Biochemist: The target is a hemerythrin family protein from Bacteroidia, possibly a single domain of it: MIVKWTEELTVKNEKLDAEHQKWIQILNNFYEGLRDNKPKESLLELIQEMYDYTKYHFASEEEYMKSVNYPRLAEHQEKHRYFEGRIKEFYDRINDGKLVVSLEVTNFLKTWLINHIKGEDQQYSAHKG

The starting binder is an antibody Fv, numbered sequentially along each chain: VH: QVQLTESGPGLVAPSQSLSITCTVSGFSLTNYDVHWVRQPPGKGLEWLVVILWNGKKHYNSALKSRLSISKDNSKSQVFLKMNSLQTDDTAMYYCARLFFRGYWGQGTTLTVSS VL: DIELTQSPATLSVTPGDSVSLSCRASQSVSSVLHWYQQKSHESPRLLIKYASESMSGIPSRFSGSGSGTDFTLSINSVETEDFGMYFCQQDRHYPWTFGGGTKLEIK

Modelled complex:
């Protein structure tokens, strides 16, 4: 399923909202590749792009949270490291032939991403607000 | 296979306008951003502009008034225009897909001379 | 705009020497800093992304370190193929910027 940006996803920060929109597009690129039956190597490249952008975006969020002295930064960072690790695990298992790219992988990435934006990211958006 | 190829006029007189085309293959312009970067002879790299996957744009602050960028997704082409050329605009001009893997075109030389 | 200052501007070395190239940002870019190599008459080549992550196919003698504002590219035992220009680049904030470069040349 293709995910679309909606205004309810805003964290009331123009830069981070733009990054969330790009993050969603990268997820949609992966979904398109799976839907179009792209070869394993192409799907692995799309997962790598998801991983790279996730790290880029989490660095931006963590820098923002530091700049506003967000009190639960360490807890938020643990969730970031968890997701980074899960993406890396998917890549490695698919590359090793121990996991086939499927809608289950796509649904995990989608669900985590959306729940993180709607849940944890709203907390730093509301801080001192 | 990801490729980017620049095509431009080569030689242009001062005060004229530059138009350079980047033709891409191996990816869709609806999925990826394309950047323009230039390099004057013997000097460093200067980032100029990006057009994002969704059509949004960001510009080099000092050059913003002279730059425009557009794309045709169906033709896989990105267009750079620069007005009011001066001799210090002489450079190699690259289009690139920078995020993730750093794919660069081979570049096209622009010489601004009377 | 974030200014990236590379030092030194030129390194003259003999093959086999080990060197460090510095890049300093005018404000924090976290770990979102990348290193490019450019040989004469070639397009730039990405060596290191996110301060320390080597790209596939890059020799192990290249390594990167740093975060925030201070970054280092290290080359252990320089080989003749390593001579050329090295640029740091940040894409943490628009506009994106490159450092002025360090030229690595034979002594």
């Amino acid at each position: 399923m293709i995910v679309k940006w909606t205004e309810e996803l805003t964290v009331k920060n123009e830069k981070l909202d733009a990054e969330h929109q790009k993050w969603i597009q990268i997820l949609n690129n992966f979904y398109e590749g799976l839907r179009d039956n792209k070869p394993k190597e192409s799907l692995l490249e799309l997962i790598q792009e998801m991983y790279d952008y996730t790290k880029y975006h989490f660095a931006s969020e963590e820098e923002y949270m530091k700049s506003v002295n967000y009190p639960r930064l360490a807890e938020h960072q643990e969730k970031h490291r968890y997701f980074e690790g899960r993406i890396k695990e998917f890549y490695d298992r698919i590359n090793d032939g121990k996991l086939v790219v499927s809608l289950e992988v796509t649904n995990f990435l989608k669900t985590w991403l959306i729940n993180h934006i709607k849940g944890e990211d709203q907390q730093y958006s509301a801080h001192k607000g | 296979q990801v490729q980017l190829t620049e095509s431009g006029p080569g030689l242009v007189a001062p005060s004229q306008s530059l138009s350079i085309t980047c033709t891409v293959s191996g990816f869709s312009l609806t999925n990826y951003d394309v950047h323009w970067v230039r390099q004057p002879p013997g000097k460093g790299l200067e980032w100029l502009v990006v057009i994002l996957w969704n059509g949004k744009k960001h510009y080099n602050s000092a050059l913003k008034s002279r730059l425009s960028i557009s794309k045709d997704n169906s033709k896989s082409q990105v267009f750079l225009k620069m007005n009011s050329l001066q001799t210090d605009d002489t450079a190699m001009y690259y289009c690139a897909r920078l995020f993730f893997r750093g794919y660069w075109g081979q570049g096209t030389t622009l010489t601004v001379s009377s | 705009d974030i200014e990236l200052t590379q030092s030194p501007a030129t390194l003259s070395v003999t093959p086999g020497d080990s060197v460090s190239l510095s890049c300093r940002a005018s404000q924090s870019v976290s770990s979102v800093l990348h290193w490019y190599q450019q040989k004469s008459h070639e397009s730039p080549r990405l060596l290191i992304k996110y301060a320390s992550e080597s790209m596939s196919g890059i020799p192990s003698r290249f390594s990167g370190s740093g975060s925030g504002t201070d970054f280092t590219l290290s080359i252990n035992s320089v080989e003749t193929e390593d001579f050329g220009m090295y640029f740091c680049q940040q894409d943490r904030h628009y506009p994106w910027t490159f450092g002025g470069g360090t030229k690595l040349e034979i002594k």

How does it sit?

Structural biologist: It lies across the target's helices. The heavy chain covers the target's Lys22, Gln25, Asn29 and Glu49, the light chain reaches Lys15, Lys55 and Glu63, and both meet Asp52 and Tyr56. These structures and all the outcomes are computed, so real binding may differ.

Biochemist: What does light R92K do? That CDR-L3 arginine contacts the target's Lys15 and Ser60 and forms a salt bridge with Glu63.

Structural biologist: The modelled interface deteriorates sharply, and no reliable pose emerges. Lysine keeps the charge, so arginine's reach and multiple hydrogen-bond donors probably matter.

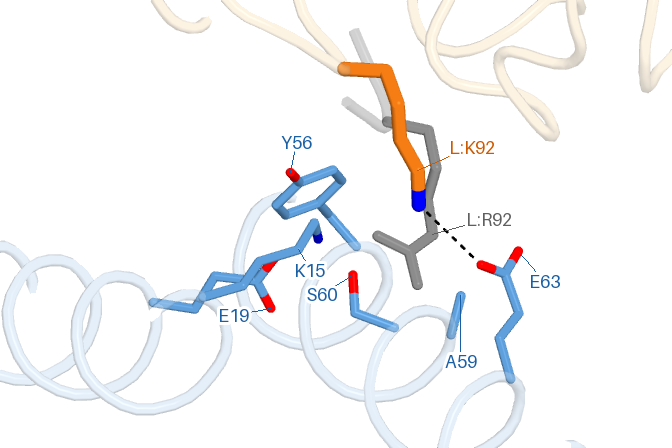
Light R92K near the target's Lys15, Ser60 and Glu63, with the old side chain gray, the new one orange and target residues blue. Each close-up shows one of several predicted models, with close polar atoms joined by dashes; some don't hold up in repeat predictions, and the text doesn't count them.

Biochemist: And heavy D33H, in CDR-H1, where the aspartate pairs with the target's Lys22?

Structural biologist: It is predicted to weaken binding greatly, leaving the placement uncertain. Histidine has no negative charge to offer the lysine, which likely explains it.

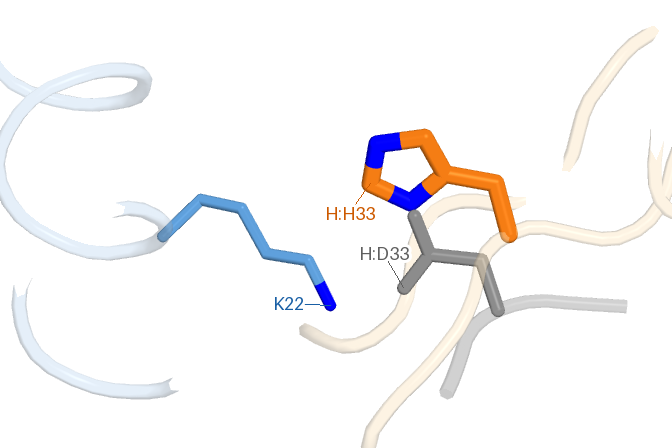
Heavy D33H beside the target's Lys22.

Biochemist: Take heavy Y32L with heavy F99E. Tyr32 in CDR-H1 hydrogen-bonds to the target's Glu49, and Phe99 in CDR-H3 rests against its Tyr53 and Tyr56.

Structural biologist: That variant is far inferior by the score, with no dependable pose. It removes a hydroxyl and puts a charge against aromatic rings, and either could be responsible.

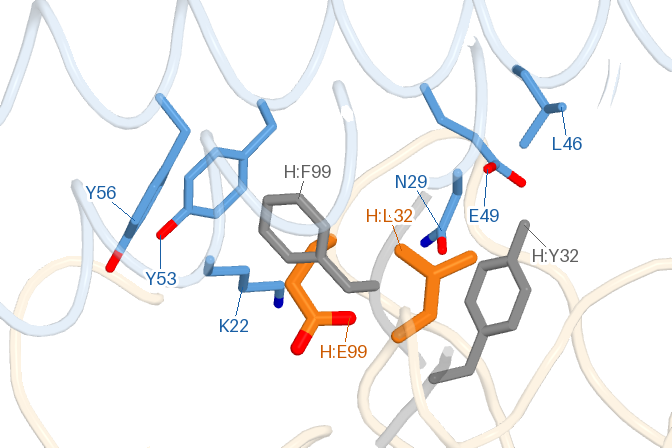
Heavy Y32L and F99E with the target's Glu49, Tyr53 and Tyr56.

Biochemist: What about light V32A, in CDR-L1? The valine leans on the target's Tyr56.

Structural biologist: The modelled interface improves, and this becomes the reference. Alanine still touches Tyr56, and its smaller size may let neighbouring loops resettle. Heavy Phe100 trades the target's Ile26 and Glu49 for Tyr56, while heavy Arg101 gains a salt bridge to Asp52.

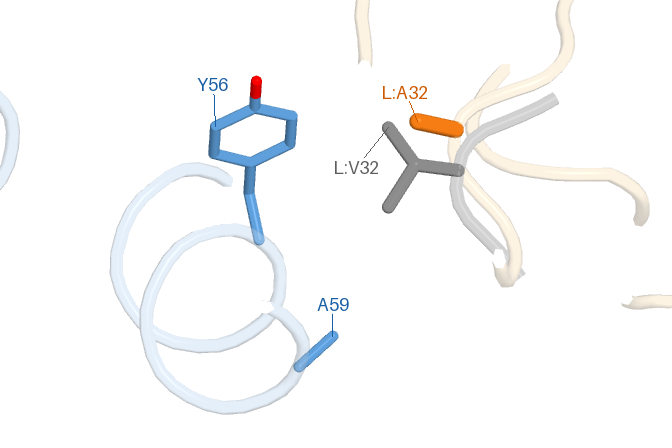
Light V32A near the target's Tyr56 and Ala59.

Biochemist: Suppose we add heavy Y32W and heavy F100L. Tyr32 holds the target's Glu49, and Phe100 in CDR-H3 lies against Asp52, Tyr53 and Tyr56.

Structural biologist: The pair is predicted to be strongly deleterious, and the Fv cannot be placed with confidence. Tryptophan may not reproduce tyrosine's hydrogen bond, but the two effects can't be separated.

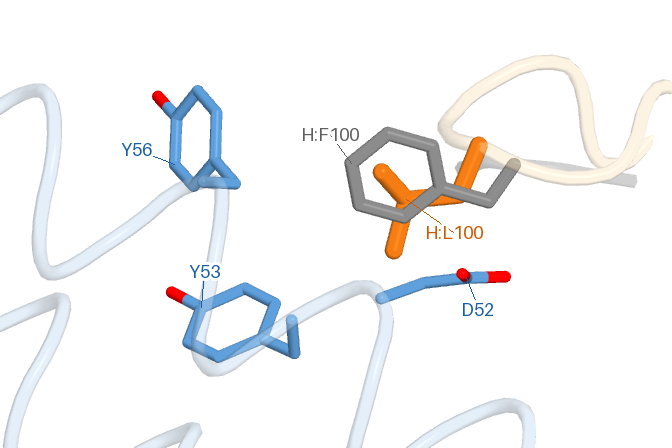
Heavy F100L with the target's Asp52, Tyr53 and Tyr56.

Biochemist: How about heavy L52E with light S30L? Leu52 in CDR-H2 has no consistent target contact, and Ser30 in CDR-L1 grazes the target's Ala59.

Structural biologist: Together they are predicted to strengthen binding, and both enter the reference. Light Leu30 covers Ala59 and Glu63, although light Arg92 loses its salt bridge to Glu63. Heavy Glu52 still makes no lasting contact. The added nonpolar packing is a plausible cause, though neither mutation is tested alone.

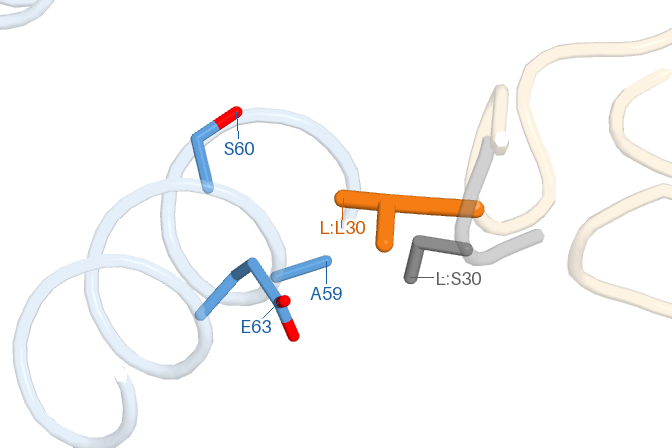
Light S30L beside the target's Ala59, Ser60 and Glu63.

Biochemist: And heavy F100W with heavy Y103N, both in CDR-H3? Phe100 now touches the target's Asp52 and Tyr56, and Tyr103 hydrogen-bonds to Glu45.

Structural biologist: This is inferior to the reference by the score. Heavy Trp100 lies against Glu49 instead, heavy Asn103 makes no regular contact, and heavy Tyr32 loses its hydrogen bond to Glu49. The larger ring may disturb that patch.

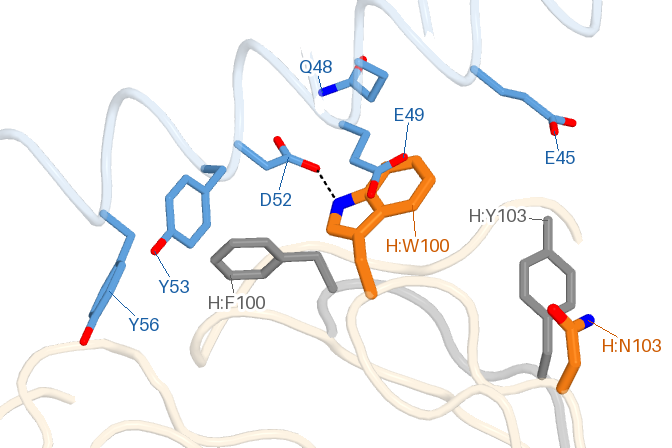
Heavy F100W and Y103N near the target's Glu45, Glu49, Asp52 and Tyr56.

Biochemist: What happens with heavy R97K and light L30F? Arg97 in CDR-H3 bridges the target's Glu45 and Glu49, while Leu30 covers Ala59 and Glu63.

Structural biologist: The modelled interface deteriorates badly. Heavy Lys97 keeps only Glu49, and light Phe30 only Glu63. Lysine may be less able to span two carboxylates, and a flat ring may fit poorly beside Ala59.

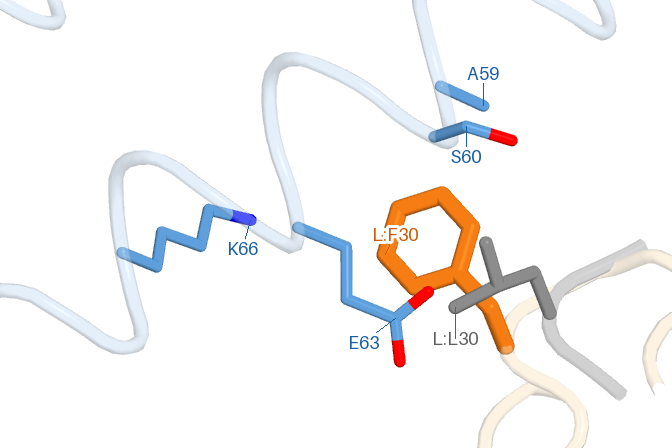
Light L30F near the target's Ala59 and Glu63.

Biochemist: Consider heavy Y32V with heavy F100Y. Tyr32 bonds to the target's Glu49, and Phe100 meets Asp52 and Tyr56.

Structural biologist: They are predicted to weaken binding substantially. Heavy Val32 falls out of contact, heavy Tyr100 takes over hydrogen bonding to Glu49, and heavy Arg97 loses its bridge there. The relocated hydroxyl seems a poor substitute for the original arrangement.

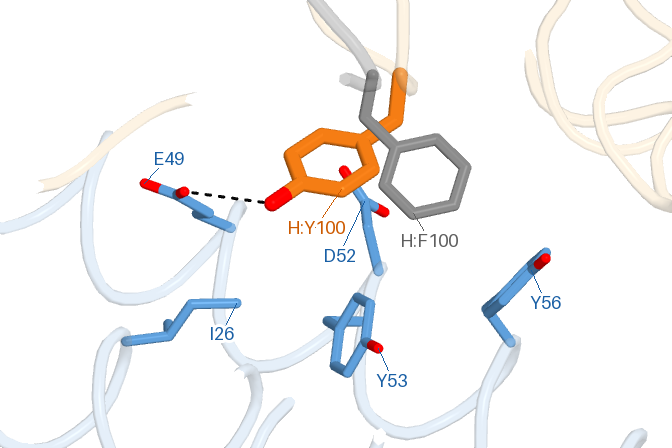
Heavy F100Y with the target's Glu49, Asp52 and Tyr56.

Biochemist: And light L30Y with light E53Q? Leu30 sits on the target's Ala59 and Glu63, while Glu53 in CDR-L2 pairs with Lys55 but lies near the like-charged Asp52.

Structural biologist: The combination is predicted to be deleterious. Light Tyr30 misses Ala59, as phenylalanine does, and light Gln53 only brushes Asp52 and Lys55. Relieving the repulsion costs a salt bridge, which may contribute.

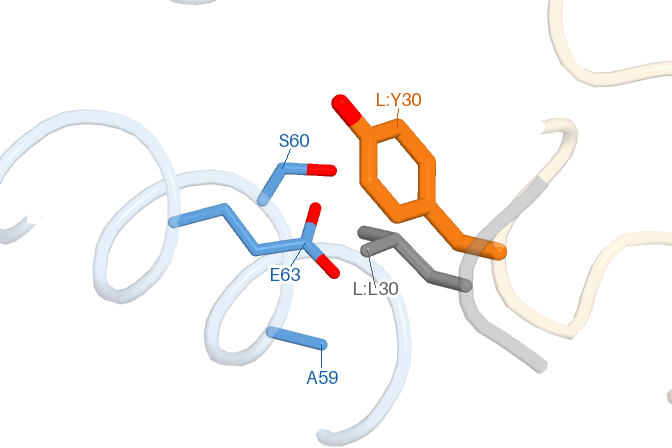
Light L30Y beside the target's Ala59, Ser60 and Glu63.

Biochemist: What about heavy W53F? This CDR-H2 tryptophan spans the target's Gln21, Lys22 and Gln25, hydrogen-bonding to Gln25.

Structural biologist: It is predicted to be about neutral, so the reference stands. Phenylalanine keeps only the packing against Gln25. Contacts shift elsewhere, with heavy Tyr32 reaching Asn29, which perhaps compensates.

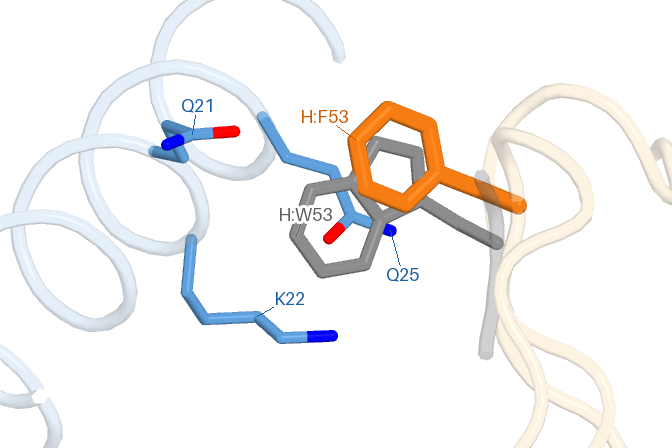
Heavy W53F with the target's Gln21, Lys22 and Gln25.

Biochemist: Take heavy F100E with light D91S. Phe100 touches the target's Asp52 and Tyr56, and Asp91 in CDR-L3 bonds to Tyr56 through its backbone.

Structural biologist: The variant is superior by the score and becomes the reference. Heavy Glu100 lies against Glu49 and Asp52 despite their like charges, and light Ser91 scarcely reaches Tyr56, so their own contacts don't explain the gain. Heavy Phe99 leaves Tyr56 and picks up Ile26 and Glu49, which may be a better fit.

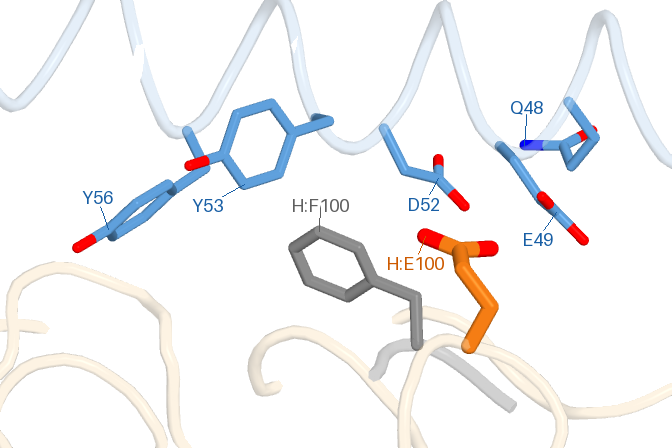
Heavy F100E near the target's Glu49, Asp52 and Tyr53.

Biochemist: And light R92V? Arg92 now bridges the target's Glu19 and Glu63 and hydrogen-bonds to Lys15, Tyr56 and Ser60.

Structural biologist: The modelled interface deteriorates severely, with no trustworthy pose. A short nonpolar side chain presumably cannot sustain that polar network.

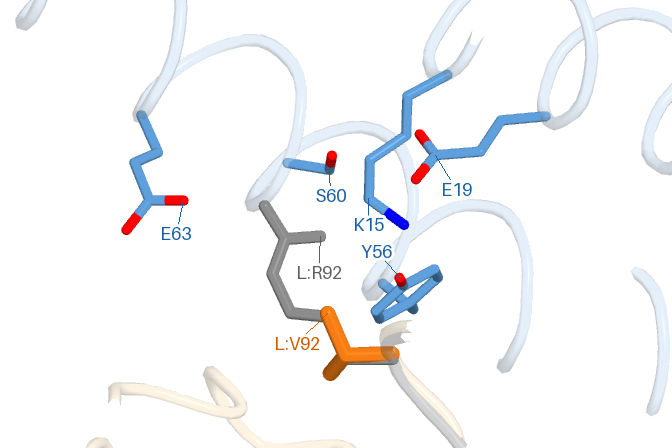
Light R92V, laid onto the earlier design's pose, with the target's Lys15, Glu19 and Glu63.

Biochemist: What of light S28Y with light R92T? Ser28 in CDR-L1 skims the target's Glu63, and Arg92 holds the same network.

Structural biologist: That is predicted to be highly deleterious, and the placement is again uncertain. Threonine lacks arginine's charge and length, which is probably enough, so the tyrosine's effect is unknown.

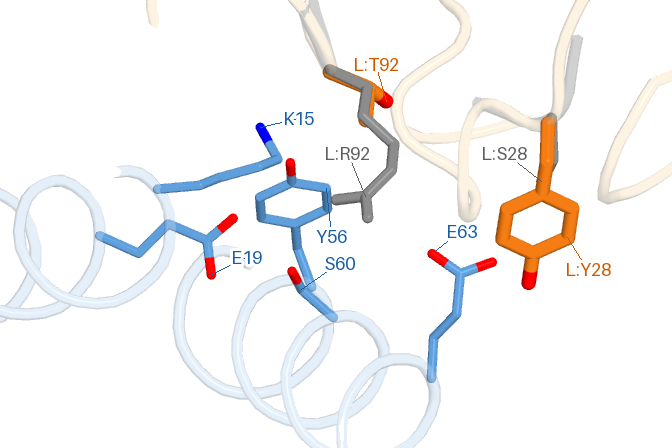
Light R92T and S28Y, laid onto the earlier design's pose, near the target's Glu19, Ser60 and Glu63.

Biochemist: How about light E53R with light S91Y? Glu53 pairs with the target's Lys55 beside Asp52, and Ser91 grazes Tyr56.

Structural biologist: They are predicted to weaken binding, so the reference stays. Light Arg53 bridges to Asp52 instead of Lys55, and light Tyr91 adds little contact. Heavy Tyr32, Phe99 and Glu100 each lose some packing, which may outweigh the new charge pair.

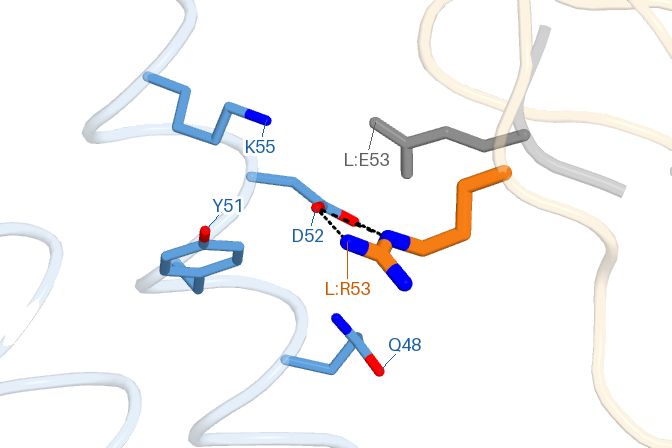
Light E53R near the target's Gln48, Asp52 and Lys55.

Biochemist: Which design is best overall?

Structural biologist: The one carrying heavy L52E and F100E with light S30L, V32A and D91S. It is far superior to the start by the score, with a confidently predicted interface.

Its sequence is: VH: QVQLTESGPGLVAPSQSLSITCTVSGFSLTNYDVHWVRQPPGKGLEWLVVIEWNGKKHYNSALKSRLSISKDNSKSQVFLKMNSLQTDDTAMYYCARLFERGYWGQGTTLTVSS VL: DIELTQSPATLSVTPGDSVSLSCRASQSVLSALHWYQQKSHESPRLLIKYASESMSGIPSRFSGSGSGTDFTLSINSVETEDFGMYFCQQSRHYPWTFGGGTKLEIK

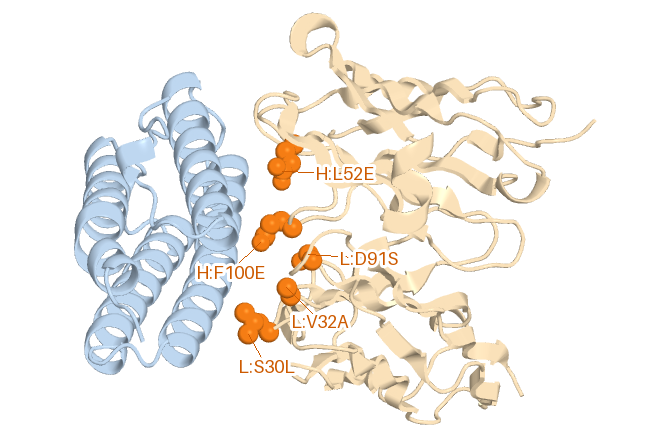
The whole final complex, with the target pale blue, the binder pale orange and side chains that differ from the start as orange spheres.

Biochemist: So what does this target want from a binder?

Structural biologist: The predictions favor arginine at light 92, among the target's Glu19, Ser60 and Glu63, and aspartate at heavy 33, facing Lys22. Even lysine does poorly at light 92. They also favor small alanine at light 32 against Tyr56, while heavy 53 tolerates either tryptophan or phenylalanine.

Paired mutations give less certain support for tyrosine at heavy 32 by Glu49, phenylalanine at heavy 99 against Ile26 and Tyr53, arginine at heavy 97, leucine at light 30 over Ala59, and glutamate at light 53 opposite Lys55. Heavy 100 accepts glutamate, at least alongside light Ser91. Avoid aromatic rings at light 30 and larger ones at heavy 100, and don't assume that removing a like-charge neighbour will help the modelled interface.